Engineer: What is the starting design, and how does it sit on its target?

Analyst: It is a 64-residue minibinder against a sporulation related domain protein from Thiomonas. Every binding effect here is a prediction drawn from computed structures, and nothing is measured.

Engineer: The target sequence is: MAEPKALGHRRVRLARTCEQVGWYVQVGAFAEDVRFERLRSRLARDGFETCKAPQTPQNLRLLLVGAYPTRERADQARMRLEKLLGSASYLRHLPTSKHAP

The starting binder is: QPEEDLMDQLQELLTDGNIRKRYKSKGAALAFARRAYRIAQQSKDPEYRRFMARVYRQVVAKLQ

Modelled complex:
């Protein structure tokens, strides 16, 4: 017996926030939760560790794969993901650190 | 982050697939993509320039 949620208004809550420090491959940016979740679930089924980056000022959902311990390892994953998905992807380090002198 | 914001917006054109949510037409989406590409090529970061050029080419191919 499951208790129904008190609030029926919802967003799909399948993705965890990217919390681990490291290198990631950003494989997509989405205005719609449904499209974000479709790719996220496909990649998760294929064995990729996925997460959602912090919300952008434009309210875009960013889908990331990682974390990887080095930039080189992330780039290897990026190449595999681009071949699999057919779309350009980008390397990011999280957290985004800007301590330039 | 202006460069990251622009990158995310251009990547959205490639990965979301629903251009009518944000753009009135394919032409409007392509106009934004061209502007984003032109701005990106002024960046001092060669990796950013390469990524934005690559994603721009894929957006053009998708929306033509």

Which parts meet?

Analyst: The binder's first helix lies along target residues Q26 to E32, with its E4 forming a salt bridge to target R92. On its third helix, F51 rests against target A88, S89 and Y90, while E47 and R54 pair with target R71 and E82.

Engineer: The first round changes the binder from F to L at position 51. How does it fare?

Analyst: It ranks far worse than the start, which remains the baseline. Leucine keeps none of the ring's steady contacts with target A88, S89 and Y90, and the pose shifts. That stretch probably needs a broad, flat partner.

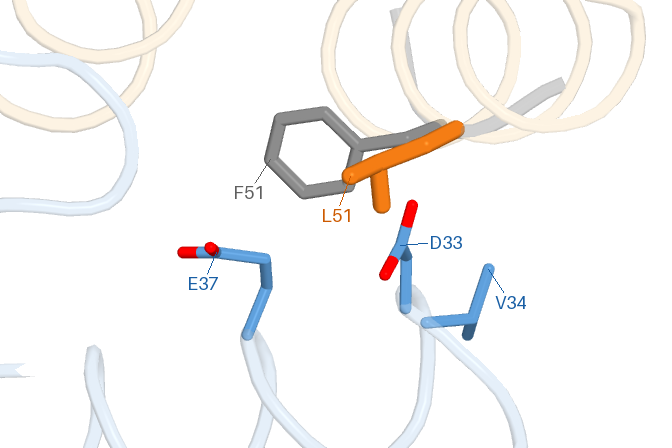
F to L at position 51, with the old binder laid onto the new pose, the old side chain gray, the new one orange and target D33, V34 and E37 blue. The close-ups each come from a single predicted structure, whose polar contacts are dashed; the text goes by what most predictions agree on, which may be fewer bonds.

Engineer: What about D to L at position 8?

Analyst: That ranks better and becomes the baseline. This first-helix residue gives up a hydrogen bond to target Q26, keeps touching target L62 and adds P57. Those nonpolar neighbors likely suit leucine more than a charged aspartate.

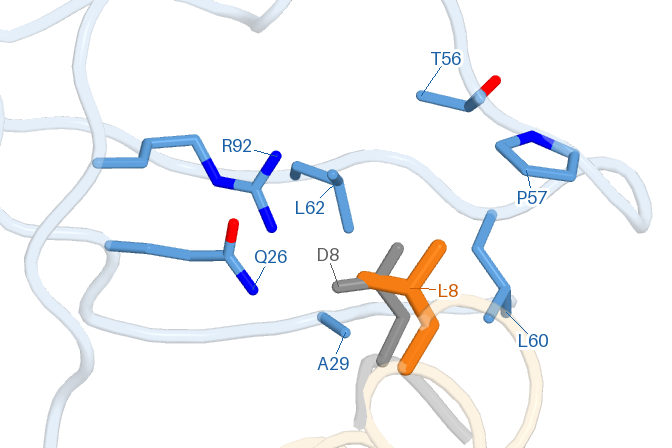
D to L at position 8, with target Q26, P57 and L62 among the residues shown.

Engineer: Next, Q to S at position 1 and N to D at position 18?

Analyst: The pair scores level with the baseline and is set aside. Position 1 has no steady target contact either way, and loop residue 18 loses only a faint touch on target E32 and R35.

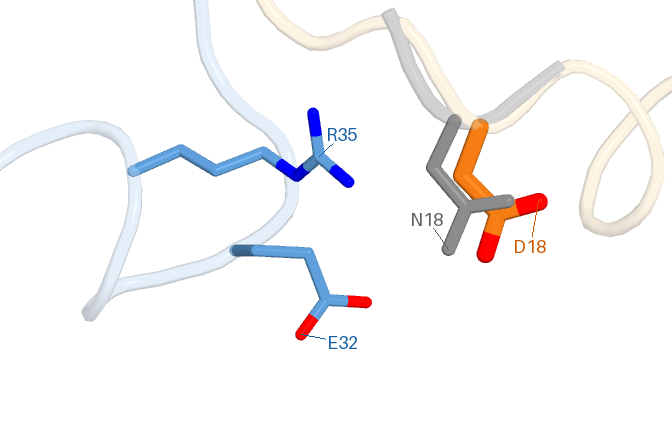
N to D at position 18, beside target E32 and R35.

Engineer: And F to M at position 51?

Analyst: It scores far below the baseline. The binder cannot be placed reliably, so there are no new contacts to read. Methionine is greasy but flexible, which again suggests that the ring's shape matters.

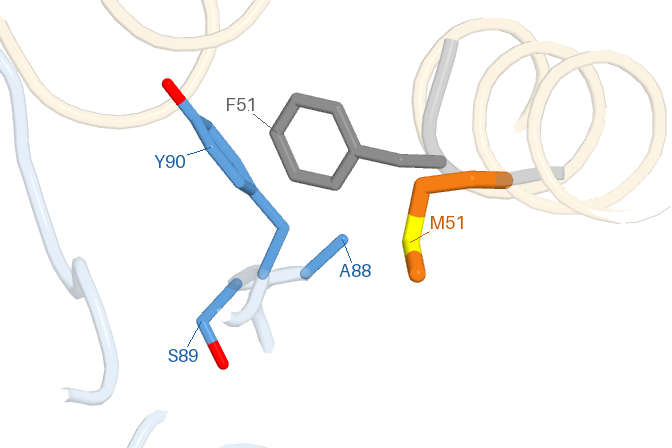
F to M at position 51, with target A88, S89 and Y90.

Engineer: How about Q to F at position 11 with F to H at position 51?

Analyst: Together they rank far worse. In the first helix, F11 lies against target Q26 to G28 and S89 but cannot make glutamine's hydrogen bonds to Q26. The smaller, more polar H51 keeps only target Y90. Either loss could be responsible.

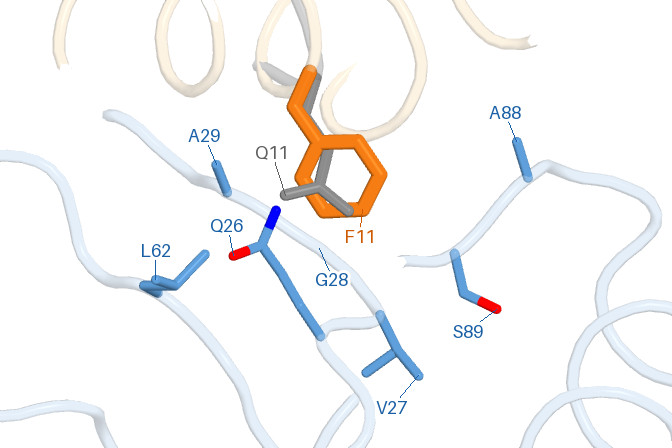
Q to F at position 11, near target Q26 to A29, A88 and S89.

Engineer: What comes of Q to H at position 11 and E to H at position 47?

Analyst: This round scores above the baseline, and both changes carry forward. H11 still hydrogen-bonds to target Q26, lies along Q26 to G28, and adds a bond to the target's A88 backbone, linking two stretches of the site. H47 trades the salt bridge with target R71 for a hydrogen bond and close contact. The link is a plausible benefit, but neither change is tested alone.

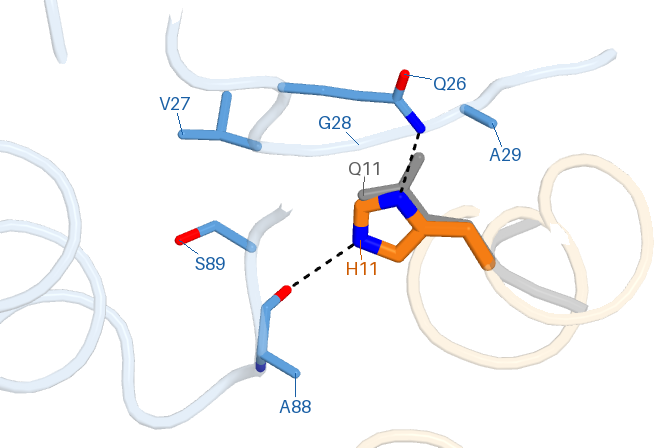
Q to H at position 11, with target Q26 to A29, A88 and S89.

Engineer: Now E to K at position 12 and V to K at position 55?

Analyst: The result ranks far worse. The binder adopts a different pose, where position 12 loses target A29 and L60. Third-helix position 55, which only grazed target A88, now pairs its lysine with target D33. That salt bridge belongs to the displaced pose, and either lysine might cause the move.

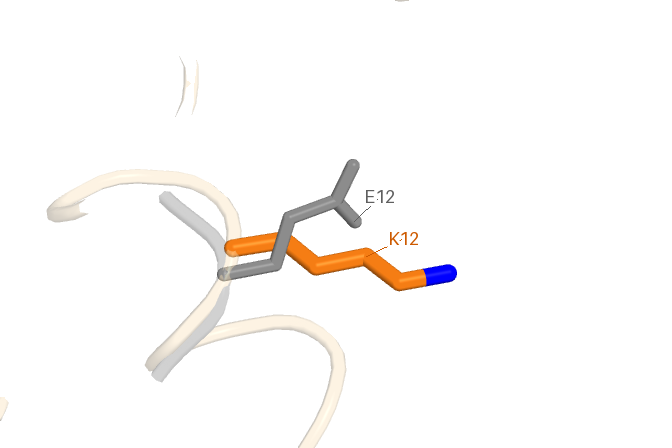
E to K at position 12, with the old binder laid onto the new pose and no target residue near enough to draw.

Engineer: What does E to A at position 12 do?

Analyst: Its rank is essentially unchanged, so glutamate stays. Alanine still meets target A29 and L60, suggesting that this contact needs little of the side chain and does not depend on its negative charge.

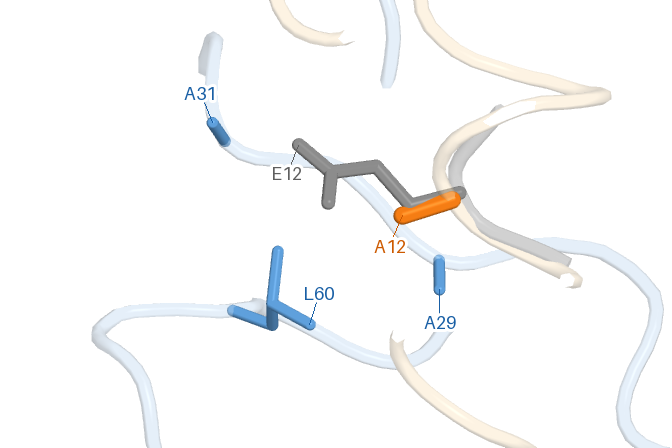
E to A at position 12, with target A29, A31 and L60.

Engineer: Then L to K at position 8 and R to K at position 54?

Analyst: They score far below the baseline. K8 keeps target L62 but loses P57, putting a charge back beside nonpolar residues. K54 retains the salt bridge to target E82 and touches A88, but sits near the like charge of target R78. Both could contribute.

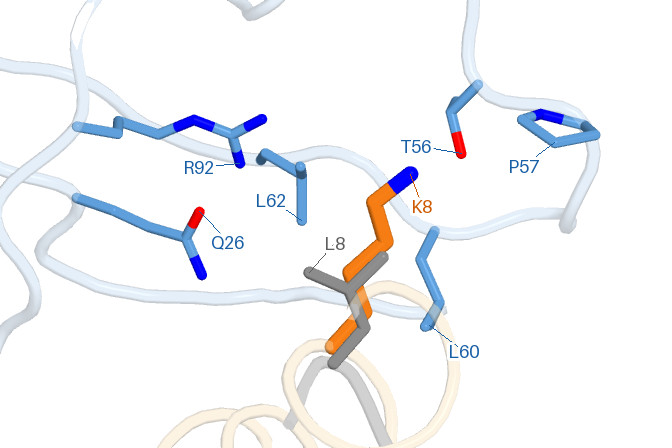
L to K at position 8, with target P57, L60 and L62 among the residues shown.

Engineer: What about D to R at position 5 and V to A at position 55?

Analyst: This combination ranks better and is the new baseline. The first helix's D5 only brushed target P57, whereas R5 lies against target Q58 and makes a backbone hydrogen bond with it. Position 55 skims target A88 before and after. Arginine's reach may help, though the smaller alanine may too.

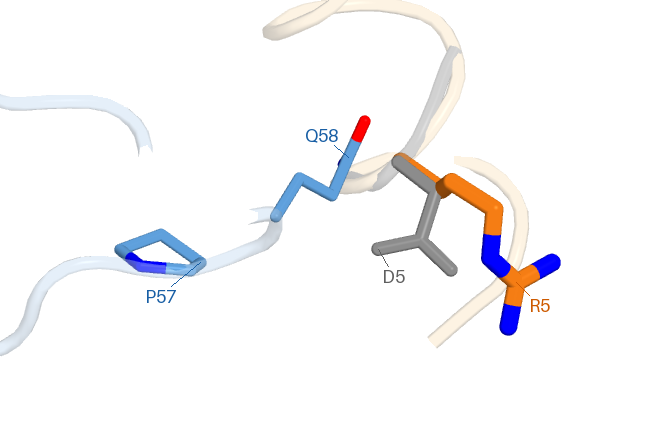
D to R at position 5, with target P57 and Q58.

Engineer: And R to M at position 5 with A to R at position 55?

Analyst: That scores far below the baseline. No dependable pose emerges, so contacts cannot explain it. Methionine might give up the hold on target Q58, or arginine might crowd the space by target A88.

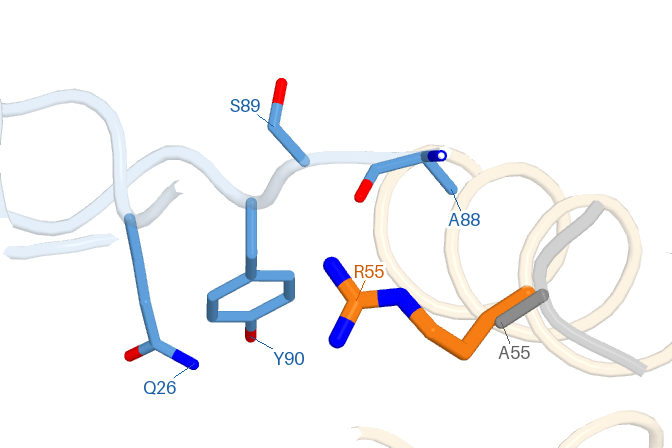
A to R at position 55, with the variant laid onto the earlier pose beside target Q26 and A88 to Y90.

Engineer: How do H to F at position 11 and E to Y at position 12 compare?

Analyst: They rank worse. F11 reaches target S89 and Y90 but loses the hydrogen bonds to target Q26 and A88. Y12 keeps target L60 and swaps A29 for A31. The added bulk may not make up for the lost polar bonds.

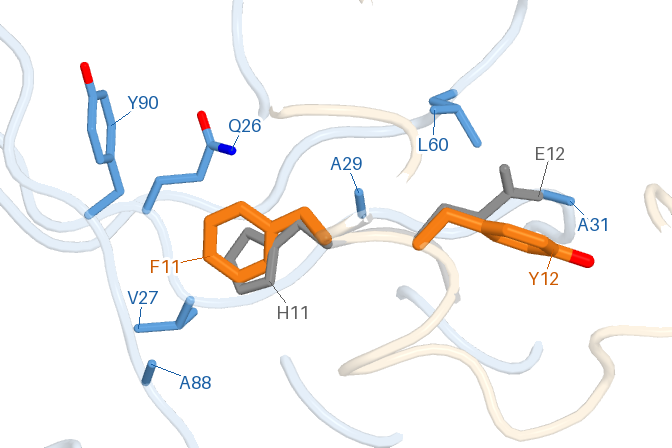
H to F at position 11 and E to Y at position 12, near target Q26, A31, L60 and Y90.

Engineer: Next is R to L at position 5 and H to E at position 11.

Analyst: This also scores below the baseline. L5 touches target P57 and Q58 without the backbone hydrogen bond. E11 bonds to target Q26 and the G28 backbone but loses the link to A88. Either missing bond could matter.

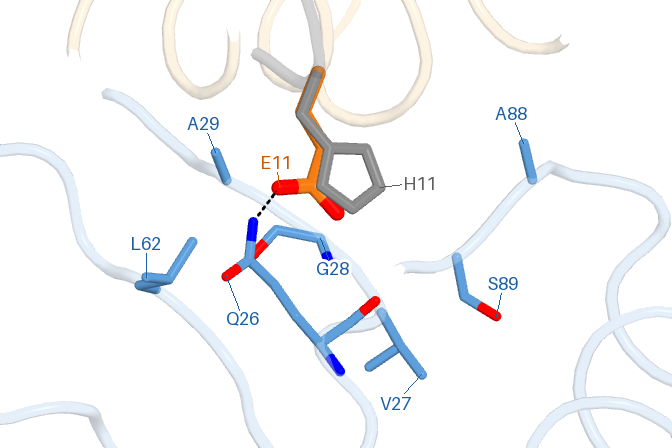
H to E at position 11, with target Q26 to A29, A88 and S89.

Engineer: What happens with D to Y at position 45?

Analyst: The rank holds about steady, and the baseline stays. This loop position goes from grazing target Y90 to resting on target A100 and P101. Those end the target chain and may be too mobile to offer much grip.

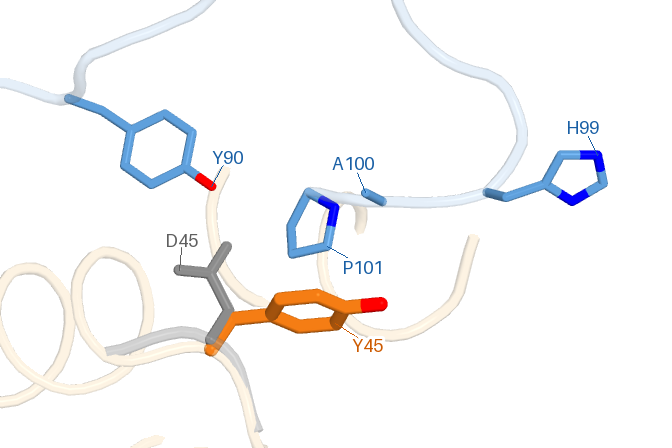
D to Y at position 45, with target Y90 and H99 to P101.

Engineer: And E to K at position 12 with N to G at position 18?

Analyst: Those rank far worse, with no trustworthy placement to inspect. Glycine removes the side chain that hydrogen-bonds to target E32 in this baseline. K12 now appears in two poor variants, making it suspect, although it never appears alone.

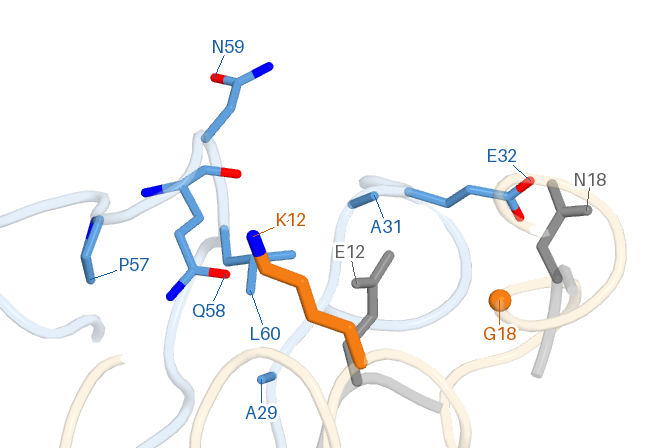
E to K at position 12 and N to G at position 18, with the variant laid onto the earlier pose near target A29, E32 and L60.

Engineer: What about M to Y at position 7 and H to Y at position 11?

Analyst: The pair scores far below the baseline. First-helix position 7 leaves target Y90 and hydrogen-bonds to target Q26 and R92, while Y11 bonds to the backbone of target Q26 to G28 and A88. These new bonds don't explain the drop. Binder R5 and D16 lose bonds to target Q58 and E32, so the large rings may disturb how the helix sits.

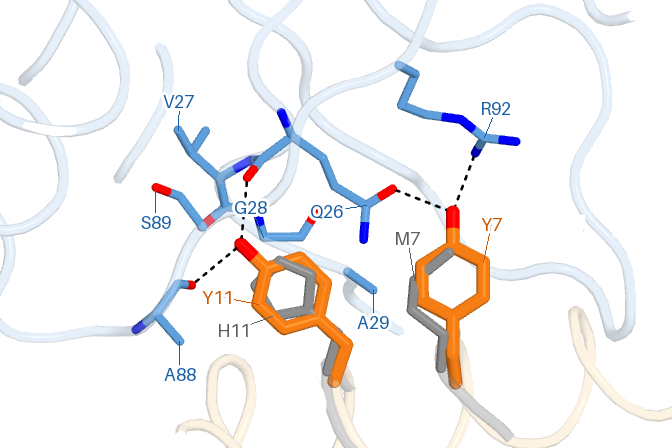
M to Y at position 7 and H to Y at position 11, with target Q26 to A29, A88 and R92.

Engineer: How about K to M at position 21 and Q to F at position 58?

Analyst: They rank roughly even with the baseline and are not kept. Loop position 21 loses a marginal contact with target A31. In the third helix, F58 rests on target G86 and S87, perhaps offsetting the loss of glutamine's hydrogen bonds to the target's G86 and A88 backbone.

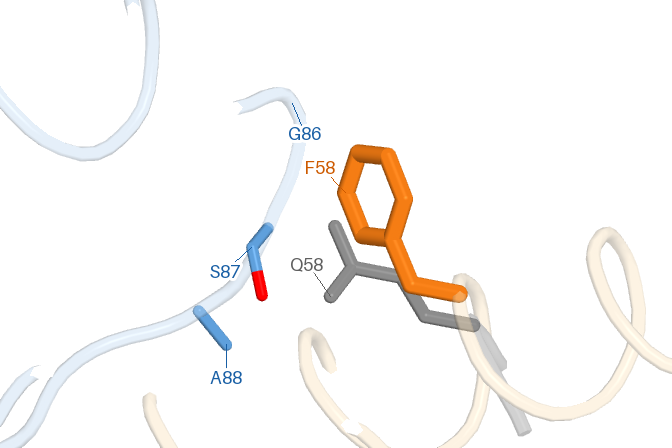
Q to F at binder position 58, with target G86, S87 and A88.

Engineer: And H to F at position 11 with R to K at position 54?

Analyst: That variant ranks worse. K54 preserves the salt bridge to target E82, while F11 again covers target Q26 to G28 without bonding to Q26 or A88. This fits a need for polar bonds at position 11, though lysine may share the cost.

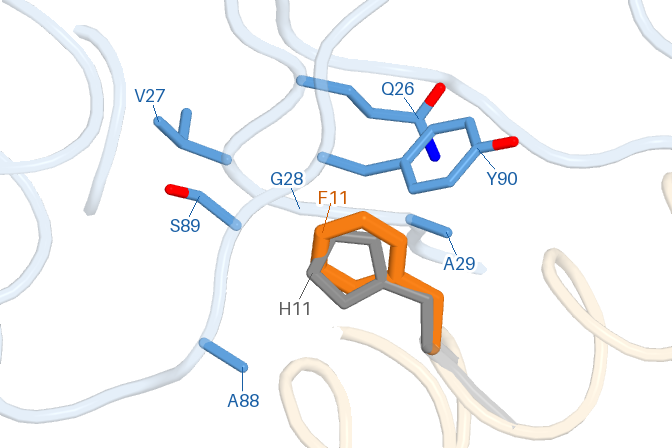
H to F at position 11, with target Q26 to A29 and A88 to Y90.

Engineer: Which design comes out on top?

Analyst: The baseline carrying R5, L8, H11, H47 and A55. It ranks far better than the start, and its predicted interface is confident. Its sequence is: QPEERLMLQLHELLTDGNIRKRYKSKGAALAFARRAYRIAQQSKDPHYRRFMARAYRQVVAKLQ

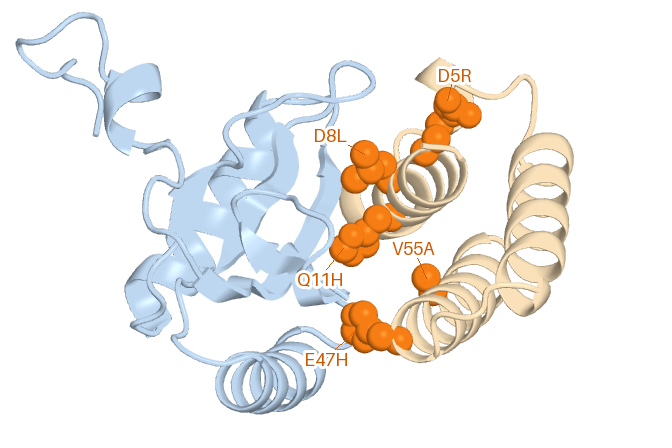
The final complex, with the target pale blue, the binder pale orange and the side chains that differ from the start as orange spheres.

Engineer: So what does this target want from a binder?

Analyst: The predictions most clearly favor phenylalanine at binder position 51, against target A88 to Y90, and leucine at 8, beside target P57 and L62. At 11 they favor histidine, a compact ring bonding to target Q26 and A88. Arginine at 5, histidine at 47 and alanine at 55 belong to the best design, though each arrives with a partner.

Binder T15 and D16 hold the target's A29 to E32 backbone, and E4 and R54 pair with target R92 and E82, so those are sensible to keep. Position 12 tolerates alanine, and positions 1, 21, 45 and 58 look permissive for the residues tried.

The predictions argue against leucine or methionine at 51. Less certainly, because the changes come in pairs, they disfavor lysine at 8, 12 or 54, larger rings at 11, and long positive side chains at 55.